# Editing a nanobody against a Clostridium acetyltransferase

This site on the ribosomal-protein-S5-alanine N-acetyltransferase from Clostridium posed a mixed chemical problem. Acidic side chains lay among hydrophobic ones, beside a loop carrying an arginine and exposed backbone groups. A binder had to cover nonpolar surface without leaving buried charges unpaired.

Target sequence: MSIRIIPINKKDGQDLLKFEIDNRSFFEESCIPRGDEYYDENNFKEILKELIKEQEQGIHYMYLIKDNNDEIVGRINLVDIIRGNMNKAELGYRIAKDHNGRGYGKTAVELVLGEALNIHKLHRIEAGTAIENIASQIVLESSGFRKVGIYNKYIYLNGQWDDSLIYEIILS

Starting nanobody (VHH): QVQLVESGGGLVQPRGSLRLSCAASGFTFSIFFMSWYRQAPGKEREMVSTINIKSGKTNYSDSVKGRFTISRDNAKNTVYLHMNSLKPEDTAVYYCNAETPFSSPWGQGTQVTVSS

The predicted pose of the binder on its target:
Amino acid sequence: MSIRIIPINKKDGQDLLKFEIDNRSFFEESCIPRGDEYYDENNFKEILKELIKEQEQGIHYMYLIKDNNDEIVGRINLVDIIRGNMNKAELGYRIAKDHNGRGYGKTAVELVLGEALNIHKLHRIEAGTAIENIASQIVLESSGFRKVGIYNKYIYLNGQWDDSLIYEIILS
Amino acid sequence: QVQLVESGGGLVQPRGSLRLSCAASGFTFSIFFMSWYRQAPGKEREMVSTINIKSGKTNYSDSVKGRFTISRDNAKNTVYLHMNSLKPEDTAVYYCNAETPFSSPWGQGTQVTVSS
Repeated sequence: MSIRIIPINKKDGQDLLKFEIDNRSFFEESCIPRGDEYYDENNFKEILKELIKEQEQGIHYMYLIKDNNDEIVGRINLVDIIRGNMNKAELGYRIAKDHNGRGYGKTAVELVLGEALNIHKLHRIEAGTAIENIASQIVLESSGFRKVGIYNKYIYLNGQWDDSLIYEIILS
Repeated sequence: QVQLVESGGGLVQPRGSLRLSCAASGFTFSIFFMSWYRQAPGKEREMVSTINIKSGKTNYSDSVKGRFTISRDNAKNTVYLHMNSLKPEDTAVYYCNAETPFSSPWGQGTQVTVSS
């Protein structure tokens, strides 16, 4: 297997911040931007500390995607967790610009679905992507997600409201 | 999902005062920063003030220093913008923004109009 996923951790904190800074402009092309305060080293250390604490509480499950050289090539997360009668999470992932087109997204999604079922005992995973993002649509569909529909003008990005294509997978 | 609701906007005379509120709800995780931005017609959205929710440290744009004060009430998940000595140049839609673990969501905005 050419990549692995690991939970966010303090040891990788500096490398994670570098990953975020190096890819900031690329990610802002298609994702809601972070504020400048996020990229400050001292702020990021405190943010990461709190994220790890929240992950231990089961509020979210955030992962690094690492290649064979132990380099951070992406992130994949299970967020917006609702337990009880829905028992679901939202999936999101991003791959570094320099590492796109290598199948890392699909492999990371398959790995995190295994975590979601076997470790976190989740029933349903949902995901959204842009209609023009064909690569993400292929990743989701090939990983077993079903297209549910389209939310019109769902997300404000780059000065406009964009549609969002919505997917689900039932794990249990 | 995080919801941010601004309130307190309106029409005000020059040199008047106004207090904006932004209430945050719908989350179980930490919010790290909350900020006020504003956007006048035909202009880009610009930062007005920010507050670190945990430490209380504040920051202000030069155009509002000494006239505006940001504050927080963590028990109510609310931040305030106290605006004094208002000028026609302060006329804008004021937006609340929060830095969360996942993204930086925005509120719907509240209009502030300072009569000329």

All complexes here were modelled, and the binding outcomes were predicted from them rather than measured. Residues are numbered sequentially along each chain, not by an antibody scheme. Each design was made from the running best and compared with it.

## P101I

P101I, in CDR3, scored below the starting design. The proline had lain against target L51 and made a backbone hydrogen bond to target R34. Isoleucine kept both and also reached target M62, so the contacts did not explain the loss. Proline's rigid ring may have helped shape the loop.

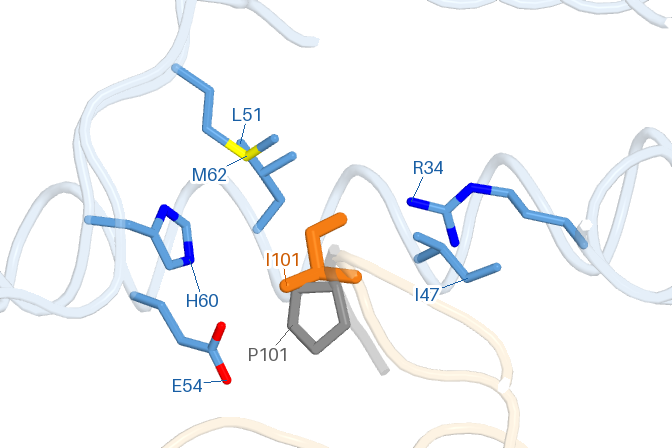
P101I, with the old side chain in gray, the new one in orange, and target residues including R34, L51 and M62 in blue. Dashes in these pictures mark polar contacts in a single prediction; a bond that most other predictions lack is treated as absent in the text.

## F33Y

With F33Y in CDR1, the design came out far behind in the prediction. The phenylalanine had rested against target E37 and N43, whereas the tyrosine design could not be placed reliably. The added hydroxyl may have lacked room or a partner.

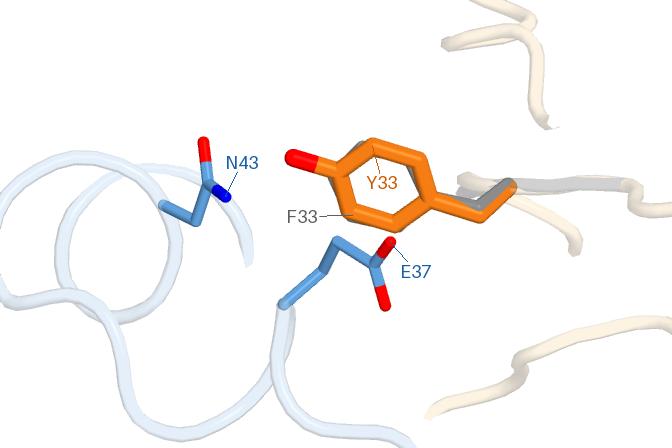
F33Y laid onto the earlier design's pose, beside target E37 and N43.

## F33A

F33A scored far below the starting design. It removed the ring that had met target E37 and N43, and the modelled complex became uncertain. Together with the tyrosine result, this suggested a close fit for phenylalanine.

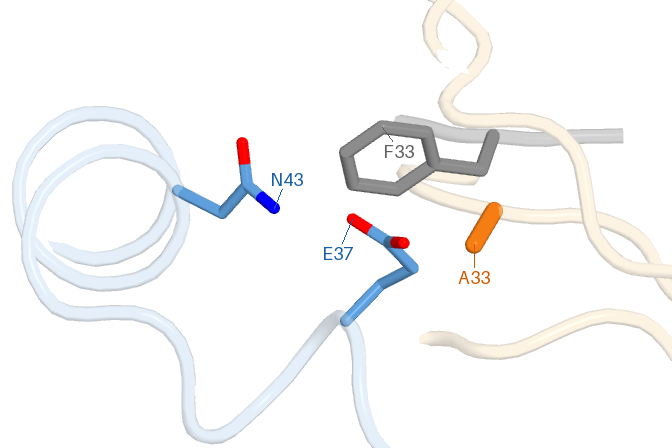
F33A near target E37 and N43.

## T50L

The CDR2 edit T50L finished about level with the starting design and was not kept. Threonine had only grazed target E37, and leucine made fuller contact. Extra hydrocarbon beside a charged side chain probably offered little.

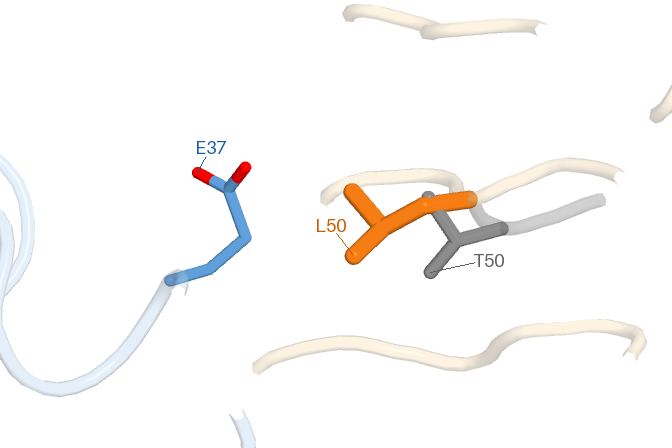
T50L beside target E37.

## F29W

F29W, in CDR1, came out behind in the prediction. The phenylalanine had made only marginal contact with target E54 and I59, and tryptophan gave no dependable model of the complex. The larger ring may have disturbed its own loop, but the contacts left the cause open.

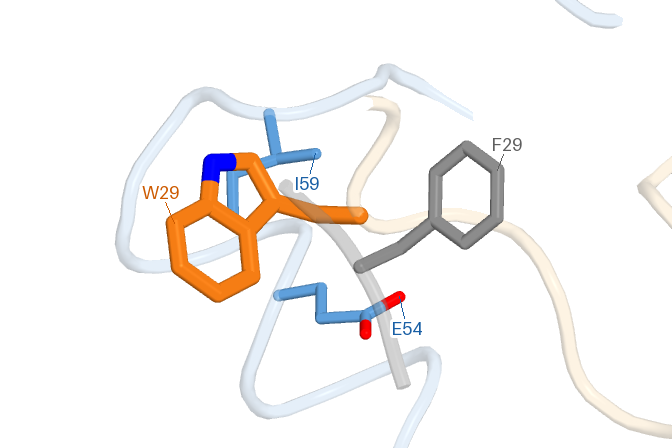
F29W with target E54 and I59.

## E99Q

The design carrying E99Q in CDR3 scored below the start. The glutamate had formed a salt bridge with target R34, hydrogen-bonded to the backbone of target G35 and leaned on target Y38. With glutamine, the binding geometry was uncertain. Because glutamine is similar in size but neutral, the lost charge was the likely cause.

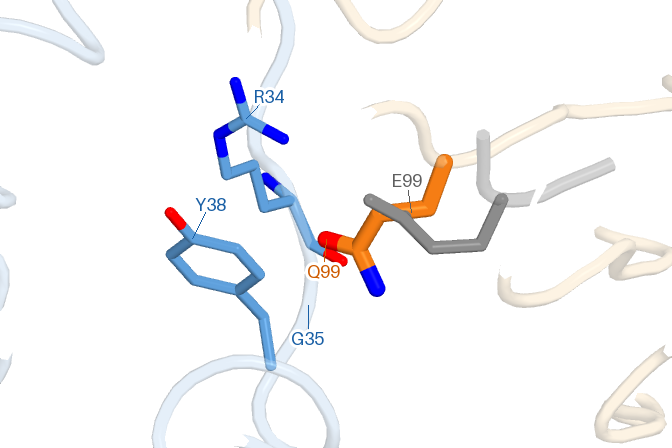
E99Q among target R34, G35 and Y38.

## E99Y

E99Y fell far behind the starting design in the prediction, and no reliable complex emerged. Like glutamine, tyrosine had no negative charge to offer target R34. Its bulk near target G35 and Y38 may have accounted for the larger loss.

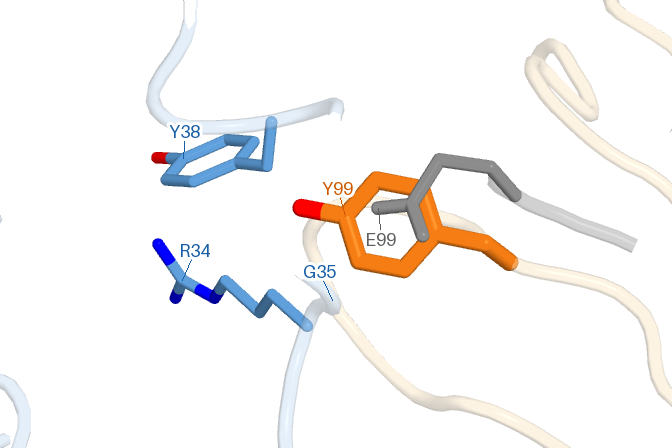
E99Y among target R34, G35 and Y38.

## S103N

S103N, in CDR3, scored above the starting design and became the running best. Serine had touched target I32, whereas asparagine made a backbone hydrogen bond to target R34, extending the run formed by binder residues 100 to 102.

Elsewhere, binder Y37 settled against target D36 and hydrogen-bonded to its backbone, and binder F32 reached target E46. Binder S30 lost its backbone hydrogen bond to target E54. The gain plausibly came from better seating along the target loop, rather than from a bond made by the new amide itself.

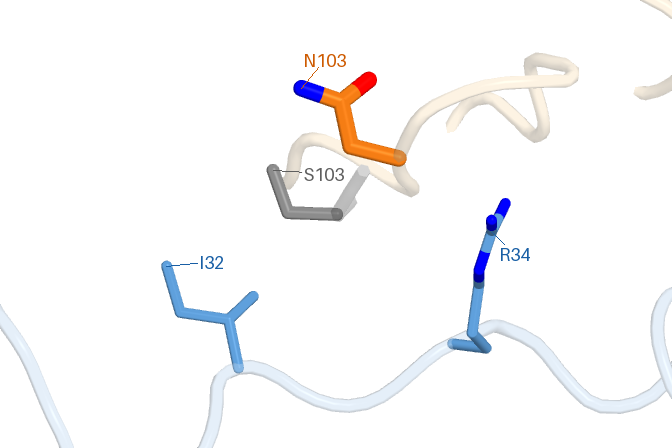
S103N beside target I32 and R34.

## P101M

Added to the S103N design, P101M came out far behind in the prediction. Here the proline had contacted target E50, L51 and E54 while keeping its backbone bond to target R34. The methionine design had no trustworthy placement. As with isoleucine, a larger hydrophobic side chain seemed unable to replace proline's compact shape and backbone constraint.

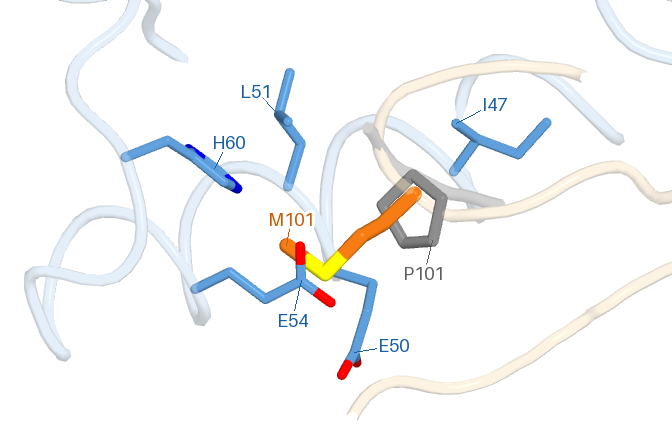
P101M laid onto the earlier design's pose, with target residues including E50, L51 and E54.

## F32K

With F32K in CDR1, the design came out ahead in the prediction, and the edit joined S103N in the running best. Phenylalanine had lain against target E46, I47 and E50. Lysine kept the I47 and E50 contacts and added a salt bridge to target E54. It probably suited this acidic helix because its hydrocarbon stem could cover surface while its tip paired with a carboxylate.

Other contacts moved too. Binder F27 met target D80, binder F33 traded target E37 for I47, and binder Y37 shifted its packing from target D36 to G35. Binder P101 lost touch with target E50.

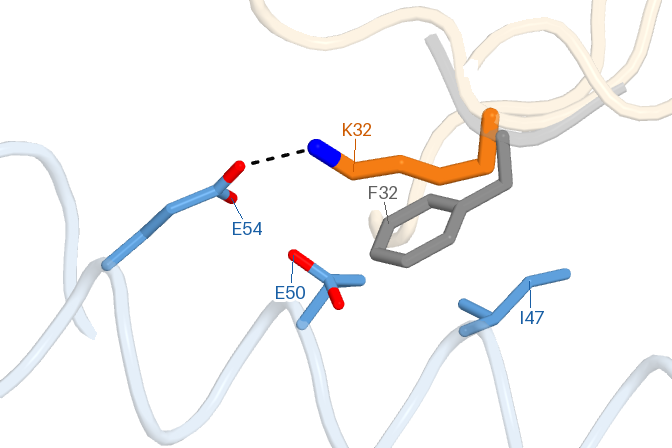
F32K, with the old binder laid onto the new pose, beside target I47, E50 and E54.

## F27N

F27N, in CDR1, scored about the same as the running best and was not carried forward. The ring had rested on target D80, which asparagine only brushed. That aromatic contact apparently contributed little.

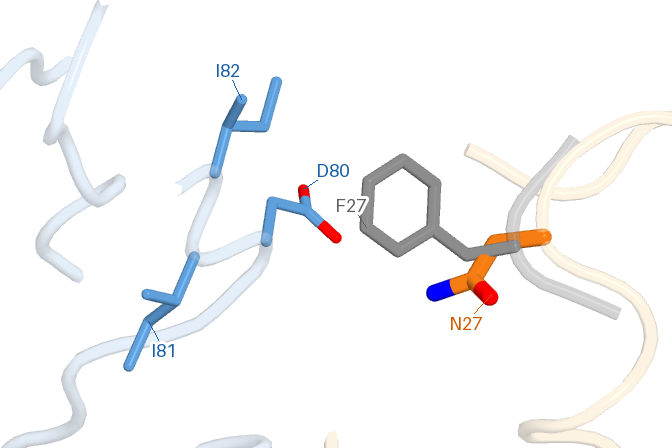
F27N near target D80, I81 and I82.

## S35N

The CDR1 edit S35N scored below the running best. Serine had been just within reach of target E37, while asparagine held no consistent target contact. Binder K54 gained packing against target E50, and binder F102 gained a backbone hydrogen bond to target R75 but lost contact with target Y61. These mixed changes gave no clear explanation.

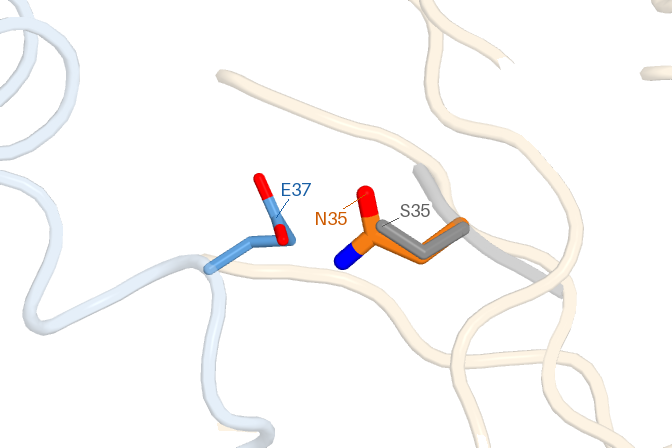
S35N near target E37.

## S104G

S104G, in CDR3, left the design far behind in the prediction. Serine had sat against target R34, and with glycine the binder's position became uncertain. Losing that contact, or loosening the backbone, may have unsettled the stretch that followed the target loop.

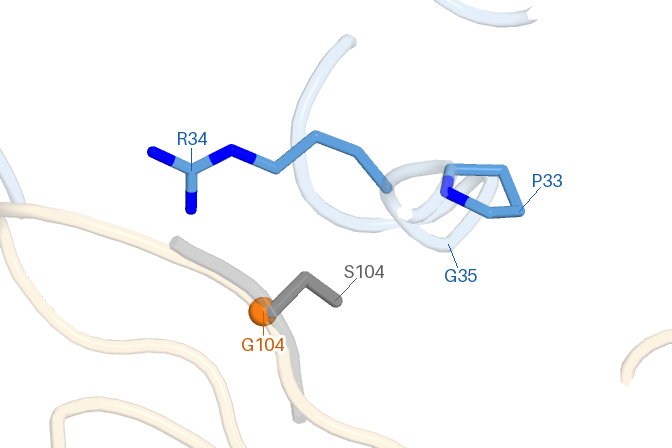
S104G laid onto the earlier design's pose, beside target P33, R34 and G35.

## T100G

With T100G in CDR3, the prediction was essentially unchanged, and the running best kept its threonine. Both residues made the backbone hydrogen bond to target R34. Such a bond needs no side chain, which probably explained why glycine was tolerated here.

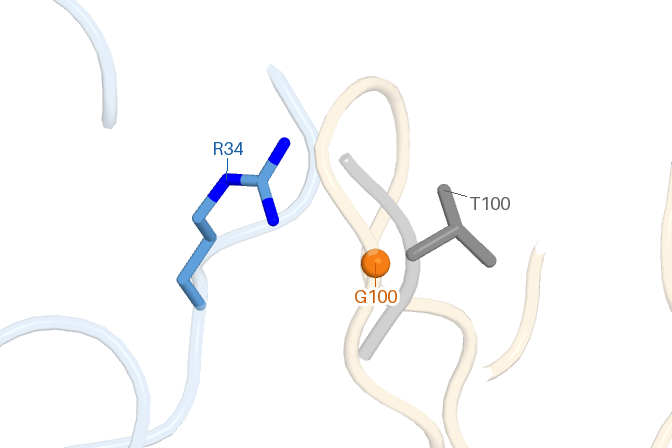
T100G beside target R34.

## K32Y

K32Y scored far below the running best. Tyrosine kept contact with target I47 and E50 and reached L51, but the salt bridge to target E54 vanished and the binder shifted. Binder S30 gained hydrogen bonds to E54, and binder F33 returned to target E37. Binder F27, F29 and Y37 lost their packing against target D80, I59 and G35, respectively.

Lysine had thus scored above both phenylalanine and tyrosine, suggesting that charge pairing mattered more here than aromatic surface.

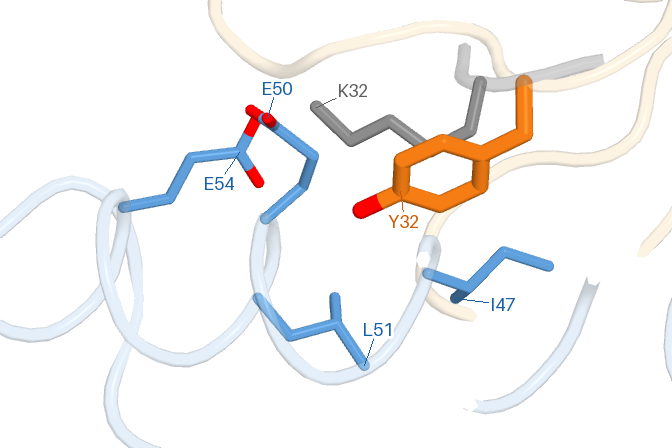
K32Y with target I47, E50, L51 and E54.

## The final design: F32K and S103N

The best design overall carried F32K and S103N. It came out far ahead of the start in the prediction, and its interface was modelled with confidence.

Final sequence: QVQLVESGGGLVQPRGSLRLSCAASGFTFSIKFMSWYRQAPGKEREMVSTINIKSGKTNYSDSVKGRFTISRDNAKNTVYLHMNSLKPEDTAVYYCNAETPFNSPWGQGTQVTVSS

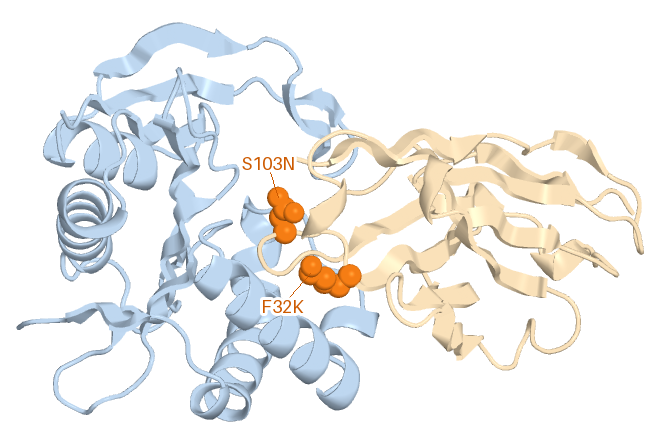
The whole final complex, with the target in pale blue, the binder in pale orange, and the F32K and S103N side chains as orange spheres.

## What the predictions favored

CDR3 carried much of the modelled interface. Binder residues 100 to 103 made backbone hydrogen bonds to target R34, and binder E99 paired with its charge. The predictions favored glutamate at 99, proline at 101, asparagine at 103 and serine at 104. Binder F102, which was never edited, covered a patch including target L51, Y61, M62 and V79.

Along the target's acidic helix, the predictions favored a long, positively charged side chain at binder position 32 and an unsubstituted phenyl ring at 33. Binder K54, also untested, paired with target E50.

They disfavored removing the charge at binder positions 32 or 99, replacing F33 or P101, enlarging F29 or S35, and putting glycine at 104. The edits tried at binder positions 27, 50 and 100 made little difference. Overall, matched charges and a well-seated CDR3 backbone appeared to count for more than added hydrophobic bulk.